The target is the Bacteriophage CI repressor N-terminal domain-containing protein from Enterobacteriaceae.

Target sequence: MSIILEELHDRLVEELKRVGPRTVAKLTGISRATIYNWMEKGNTPLDKLALLDAAGIDVTYILTGQCAPGSIVERPSLTTRQAALLDNYEHLNDSDKKALERTAFALAEQGKVSKKTKTAS

Starting minibinder sequence: SDERERRRREEERIVRLLIRLLLGLMSDGEIERLREEVKQFDGYEPLFEVVYRKYLAMRRRRREREAA

Structure prediction before any mutation:
């Protein structure tokens, strides 16, 4: 299974638990057994996401990890500044993407050291 | 089988394009090409329309912030 589909599946499971499998079944007409199978088997029913969106499943969150604007659900989401950074990253060629990744990693490691005791290894 | 694996790779590519669309990382031309491409897959055209509507809403909010 691809990494991107694994991530989508994890978030789909989170959303199905949040809304409730019984509620989703009632609103979509999909059997509870089918919904539980998706949660158990690691399937990502991409062809069903539009129907799930109508039942209150946050498809934006499933696809991106970002919550819809105005959501009160506690999920990791990107700020406007973070989204802009990703937009810039996606316009970079592969060489520059790798350079940005290395720079961000290095700066993050420096910040961890300056705030906390140095990590042994 | 090889054909199931090719299908999964195509689905992953479409999902990555839908994510790029939702994040506002596609030109209008790229969006229209994706719209045509998803017609080849059962159930993906409605998903494209959901993602496109959410993209338009996010784009509208961004333009409102810029005007403020």
């Amino acid at each position: 299974m691809s990494i991107i589909l694994e991530e989508l599946h994890d978030r789909l499971v989170e959303e199905l638990k949040r809304v409730g499998p019984r509620t989703v079944a009632k609103l979509t007409g999909i059997s509870r057994a089918t919904i539980y199978n998706w949660m158990e088997k690691g399937n990502t029913p991409l062809d069903k996401l539009a129907l799930l969106d109508a039942a209150g499943i946050d498809v934006t969150y499933i696809l991106t990890g970002q919550c819809a604007p105005g959501s009160i659900v506690e999920r990791p989401s990107l700020t406007t500044r973070q989204a802009a950074l990703l937009d810039n990253y996606e316009h970079l060629n592969d060489s520059d993407k790798k350079a940005l990744e290395r720079t961000a990693f290095a700066l993050a490691e420096q910040g961890k050291v300056s705030k906390k005791t140095k990590t042994a290894s | 089988s090889d054909e199931r694996e090719r299908r999964r790779r195509e689905e992953e590519r479409i999902v990555r394009l839908l994510i790029r669309l939702l994040l506002g990382l596609m030109s209008d031309g790229e969006i229209e090409r994706l719209r045509e491409e998803v017609k080849q897959f059962d159930g993906y055209e409605p998903l494209f329309e959901v993602v496109y509507r959410k993209y338009l809403a996010m784009r509208r909010r961004r333009r409102e912030r810029e005007a403020a």

All structures, and all judgments of whether a change helps, harms or preserves binding, are computed rather than measured.

The first variant changes the binder's glutamate 12 to phenylalanine, tyrosine 44 to leucine and leucine 47 to asparagine. Predicted binding is far weaker than for the starting design, which remains the reference. There, Glu12 hydrogen-bonds to target Ser2, Tyr44 rests against target Leu46 and Asp47, and Leu47 meets target Leu49. The variant cannot be placed reliably on the target. Polar asparagine is plausibly a poor partner for Leu49, but any of the substitutions could be responsible.

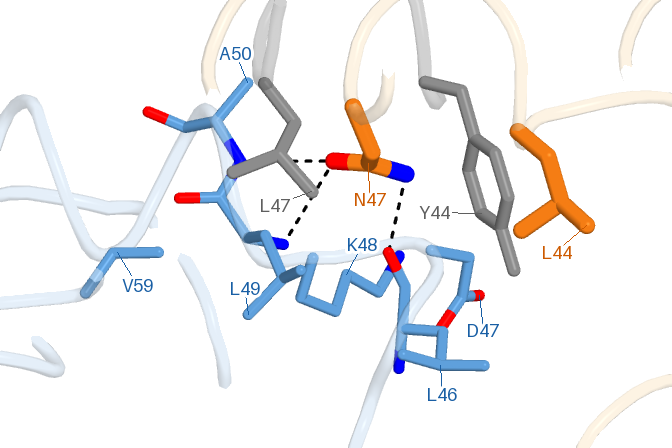
Leucine 47 to asparagine and tyrosine 44 to leucine, with old side chains gray, new ones orange and target residues, including Leu46, Asp47 and Leu49, blue. The close-ups each come from a single predicted structure, whose polar contacts are dashed; some don't hold up in repeat predictions, and the text doesn't count them.

Changing leucine 23 to arginine, in the binder's first helix, is predicted to improve binding. Leucine only grazes target Thr64 and Gln66, whereas the longer arginine lies against target Leu86. The binder also shifts, bringing its Met58 onto target Pro69, so the benefit may come from reach or from repositioning. This variant becomes the reference.

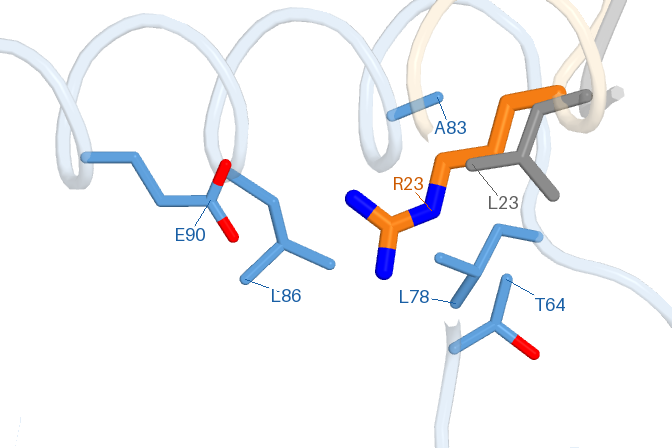
Leucine 23 to arginine near target Thr64 and Leu86, with the old binder overlaid on the new pose.

With glutamate 11 changed to tryptophan, the design ranks worse. The ring keeps glutamate's contact with target Leu46 and adds target Leu5 and Thr44, so lost contacts do not explain the result. Touching more of the target is no guarantee of improvement.

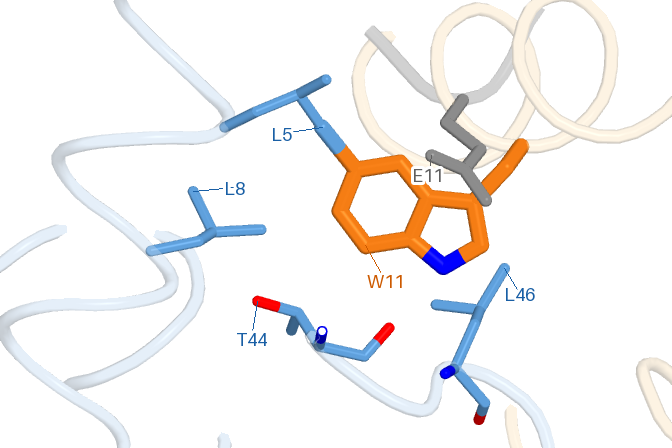
Glutamate 11 to tryptophan beside target Leu5, Thr44 and Leu46.

Combining arginine 23 to leucine, lysine 54 to glutamine and alanine 68 to asparagine is predicted to weaken binding. Position 23 loses target Leu86, while neutral Gln54, in the third helix, trades a salt bridge with target Asp53 for contact with target Pro69. Binder position 68 has no lasting partner either way. Undoing the helpful Arg23 probably contributes.

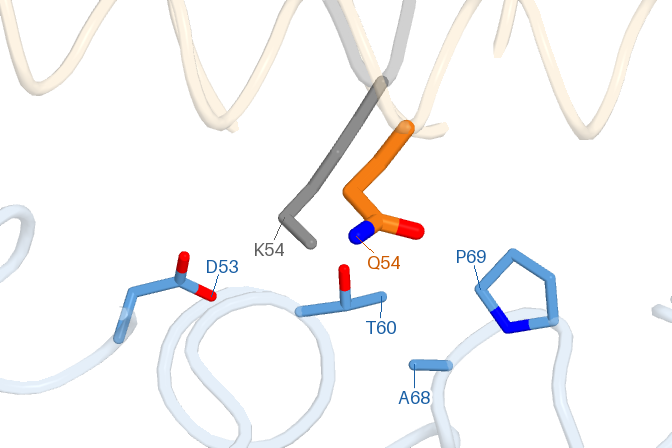
Lysine 54 to glutamine with target Asp53, Thr60 and Pro69.

The substitution of glutamate 3 to alanine is predicted to be tolerated, with no gain. Neither side chain engages the target from this end of the first helix, and the reference keeps Glu3.

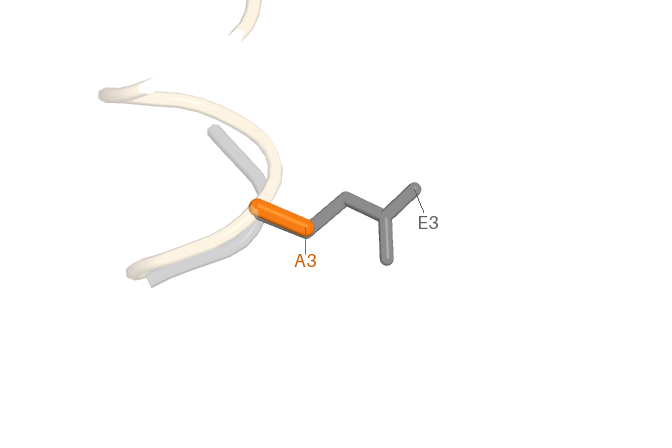
Glutamate 3 to alanine, with the old binder overlaid on the new pose and no target residue in range.

The next variant changes arginine 23 to glutamate, tyrosine 44 to methionine, lysine 54 to serine and arginine 61 to glutamate. It ranks about level with the reference and is not adopted. Met44 takes over tyrosine's contacts, and Ser54 replaces the salt bridge with a hydrogen bond to target Thr60. Binder Val50 and Ala57 gain target Val59 and Pro69, respectively. However, Glu23 loses target Leu86 and Glu61 only skims Pro69, so gains and losses may cancel.

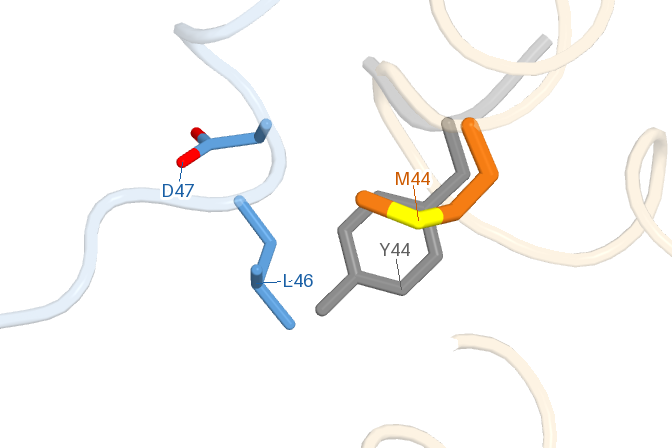
Tyrosine 44 to methionine beside target Leu46 and Asp47.

Together, arginine 8 to glutamine, arginine 16 to histidine, arginine 20 to asparagine and valine 50 to phenylalanine are predicted to be damaging. Binder positions 8 and 20 still make little or no contact, and His16 settles against target Ile4. Phe50 keeps target Asp53 and exchanges target Ala50 for Val59. The binder moves, losing the Lys54 salt bridge and the contacts of Met58 and Arg61 with target Pro69. The bulky ring may be displacing the third helix.

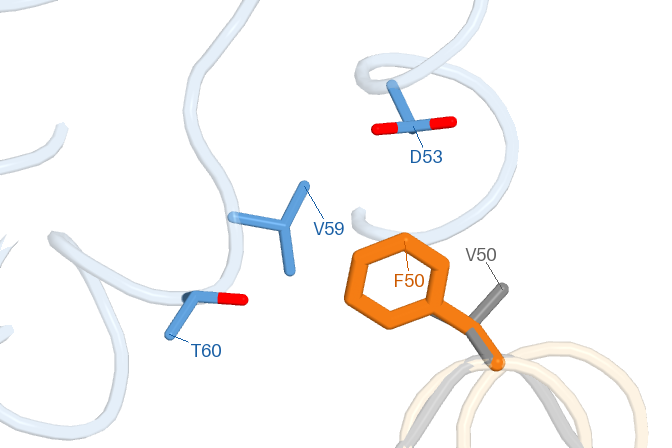
Valine 50 to phenylalanine near target Asp53, Val59 and Thr60, with the old binder overlaid on the new pose.

Another variant pairs glutamate 11 to glutamine and arginine 16 to glutamate with tyrosine 44 to methionine and lysine 54 to serine. Predicted binding is stronger, and all four enter the reference. Gln11 and Glu16 touch the target only lightly. Flexible, nonpolar Met44 covers target Leu46 and Asp47, and Ser54 again hydrogen-bonds to target Thr60. As the binder shifts, Val50 gains target Val59 and Ala57 gains target Pro69, while Val15 leaves target Leu8 and Arg61 leaves Pro69. The same gains appear in both variants carrying Met44 and Ser54, suggesting that these smaller side chains let the third helix sit closer, though neither is tested alone.

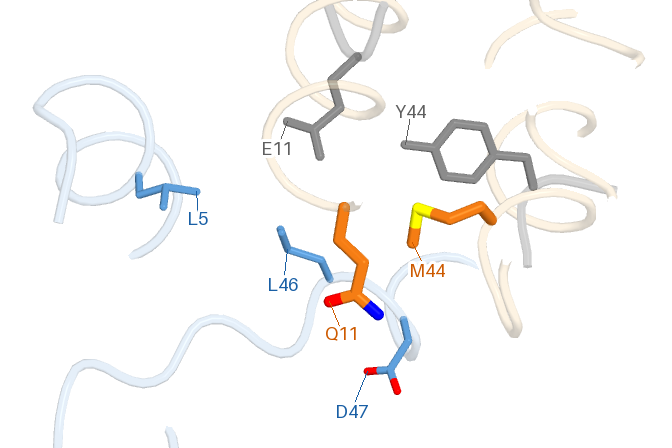
Tyrosine 44 to methionine and glutamate 11 to glutamine with target Leu5, Leu46 and Asp47.

Changing arginine 8 to leucine, leucine 22 to alanine and arginine 65 to valine is predicted to impair binding. In the reference, Arg8 hydrogen-bonds to the backbone of target Thr44 and leans on target Leu46; leucine does neither. Leu22 spans target Thr60, Leu63 and Thr64, whereas alanine scarcely reaches Thr64. Position 65 has no steady partner. Either loss could matter, and Arg23 moving onto target Thr64 apparently does not compensate.

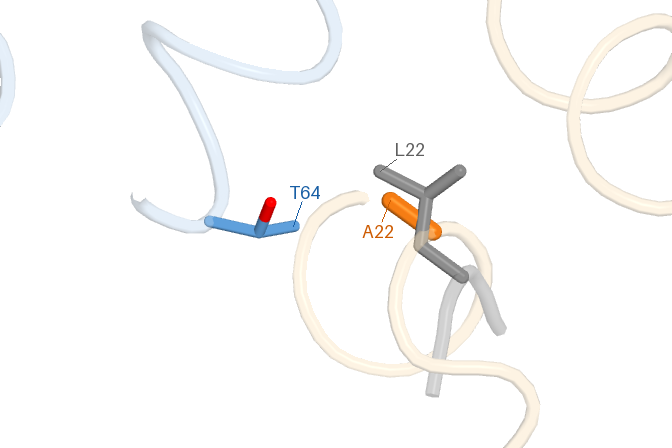
Leucine 22 to alanine near target Thr64, with the old binder overlaid on the new pose.

A variant with glutamate 12 to leucine, glycine 24 to tyrosine and methionine 58 to glycine ranks worse. Leu12 keeps target Leu5 and adds target Ile4, while Tyr24, in a loop, finds no partner. The shifted binder gains contacts through Gln11 and Ile14, but Ile19 loses target Leu63. Target Pro69 loses binder Ala57 and is only brushed by Gly58. Glycine lacks a side chain and tends to loosen helices, which may contribute.

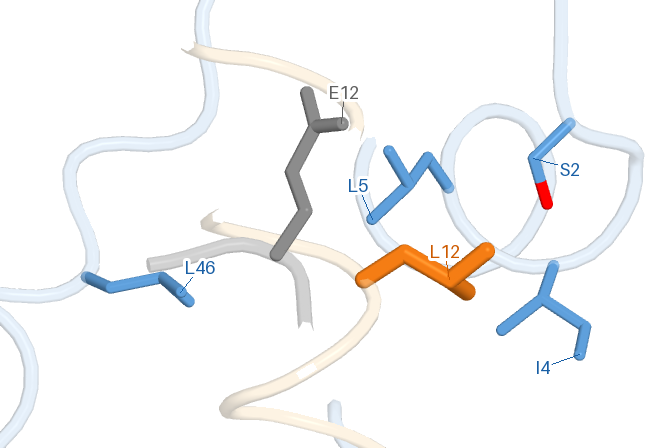
Glutamate 12 to leucine among target Ser2, Ile4, Leu5 and Leu46.

Changing tyrosine 52 to phenylalanine gives weaker predicted binding. Neither ring steadily touches the target, so the contacts offer no explanation. The missing hydroxyl might matter within the binder itself.

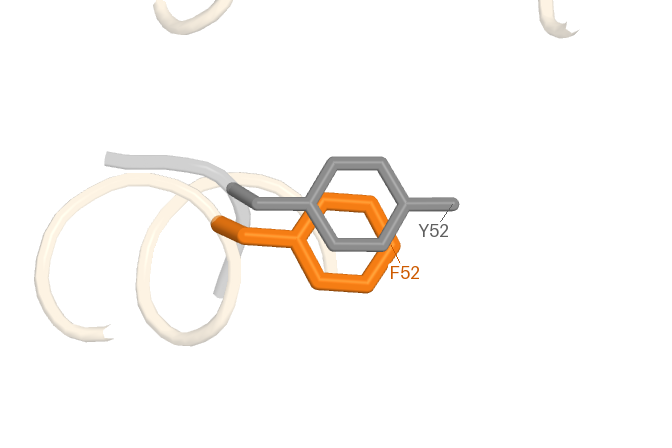
Tyrosine 52 to phenylalanine, with no target residue close enough to draw.

The combination of glutamate 12 to valine, leucine 25 to glutamate, methionine 58 to leucine and arginine 65 to alanine leaves predicted binding about unchanged, and the reference stands. Val12 keeps target Leu5 and adds target Met1, Ile19 gains target Ile4, and positions 25 and 65 stay off the interface. Leu58 preserves the contact with target Pro69, suggesting that another sizeable nonpolar side chain can serve there.

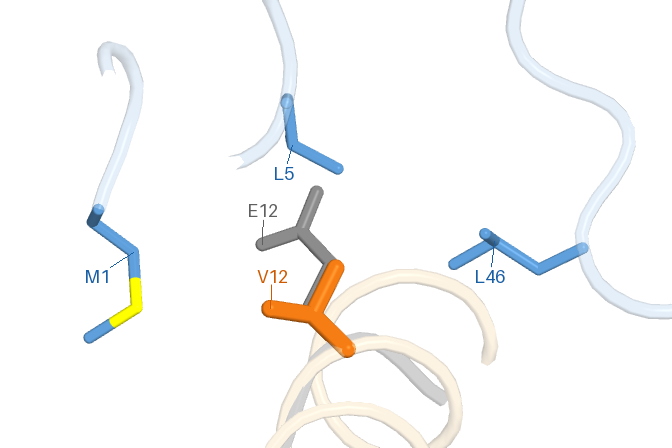
Glutamate 12 to valine with target Met1, Leu5 and Leu46.

In the third helix, alanine 57 to leucine is predicted to weaken binding. Both residues sit against target Pro69, so the extra bulk finds no new partner and may crowd a close fit.

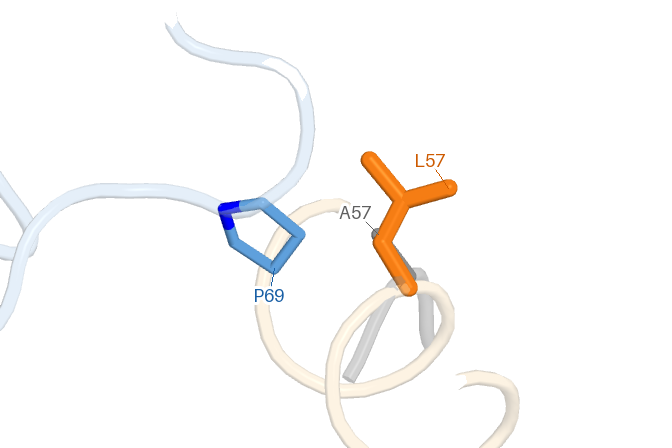
Alanine 57 to leucine beside target Pro69, with the old binder overlaid on the new pose.

Changing glutamate 5 to alanine, aspartate 42 to glutamate and proline 46 to alanine is predicted to be advantageous, and this variant becomes the reference. As before, binder position 5 has no steady partner, loop position 42 grazes target Asp47 and position 46 grazes target Ala50. Farther along, binder Arg61 regains target Pro69. Replacing proline with helix-favoring alanine may adjust the third helix, but its effect cannot be separated from the others.

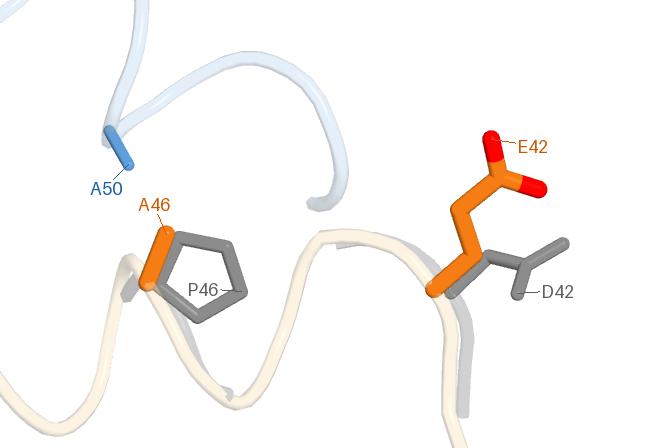
Proline 46 to alanine and aspartate 42 to glutamate with target Ala50.

With leucine 21 changed to methionine, the design ranks about the same. Neither residue holds a target contact, and binder Val50 slips off target Val59 at no evident cost. The reference keeps Leu21.

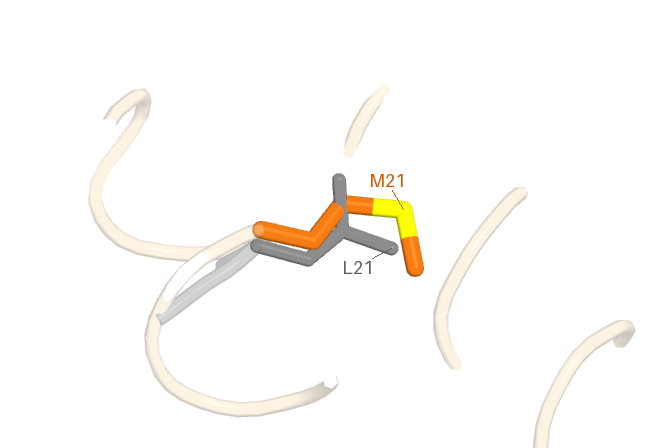
Leucine 21 to methionine, with no target residue near enough to show.

The substitution of valine 51 to methionine is predicted to be neutral. Valine only brushes target Leu63, while the longer methionine lies across target Val59, Thr60 and Leu63. Neighboring binder Val50, however, loses target Ala50 and Val59, possibly offsetting the gain. Val51 stays.

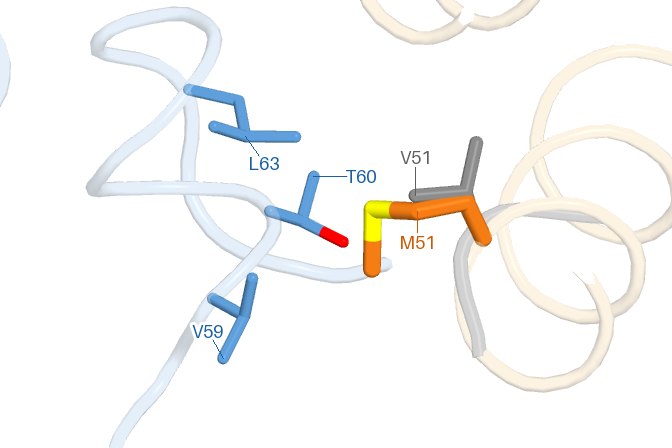
Valine 51 to methionine among target Val59, Thr60 and Leu63.

The best design overall carries Ala5, Gln11, Glu16, Arg23, Glu42, Met44, Ala46 and Ser54. It ranks far better than the start, and its interface is confidently predicted.

Final sequence: SDERARRRREQERIVELLIRLLRGLMSDGEIERLREEVKQFEGMEALFEVVYRSYLAMRRRRREREAA

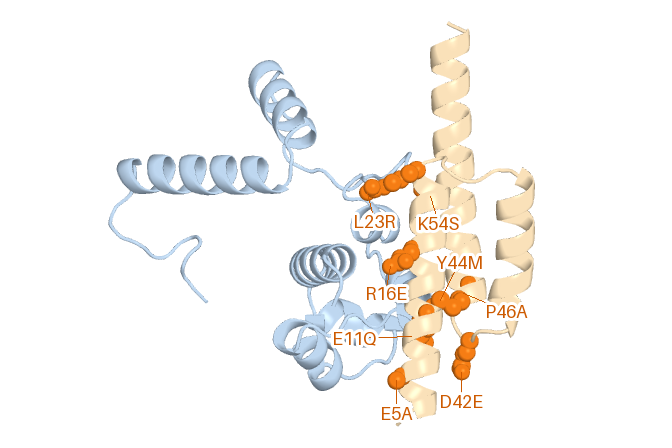
The final complex, with the target pale blue, the binder pale orange and side chains that differ from the start as orange spheres.

The predictions favor a binder that covers the target's nonpolar side chains with two helices. On the first, Gln11, Glu12 and Val15 gather around target Leu46, while aliphatic Ile19 and Leu22 cover target Leu63. Arg8 supplies a long hydrogen-bond donor for the backbone of target Thr44. Arginine is also preferred to leucine at position 23, although its contact with target Leu86 is not part of the final interface.

On the third helix, the favored design has nonpolar side chains of moderate size: Met44 on target Leu46 and Asp47, Leu47 on target Leu49, and Val50 on target Ala50, Asp53 and Val59. Small, polar Ser54 bonds to target Thr60, making the original salt bridge appear dispensable. Target Pro69 is met by a small Ala57, a methionine or leucine at 58, and Arg61.

The predictions argue against tryptophan at binder position 11, leucine at 57 and removing the hydroxyl of Tyr52. Less certainly, because the evidence comes from combined substitutions, they disfavor a polar residue at 47, an aromatic ring at 50, losing Arg8, and trimming the side chains at 22 or 58.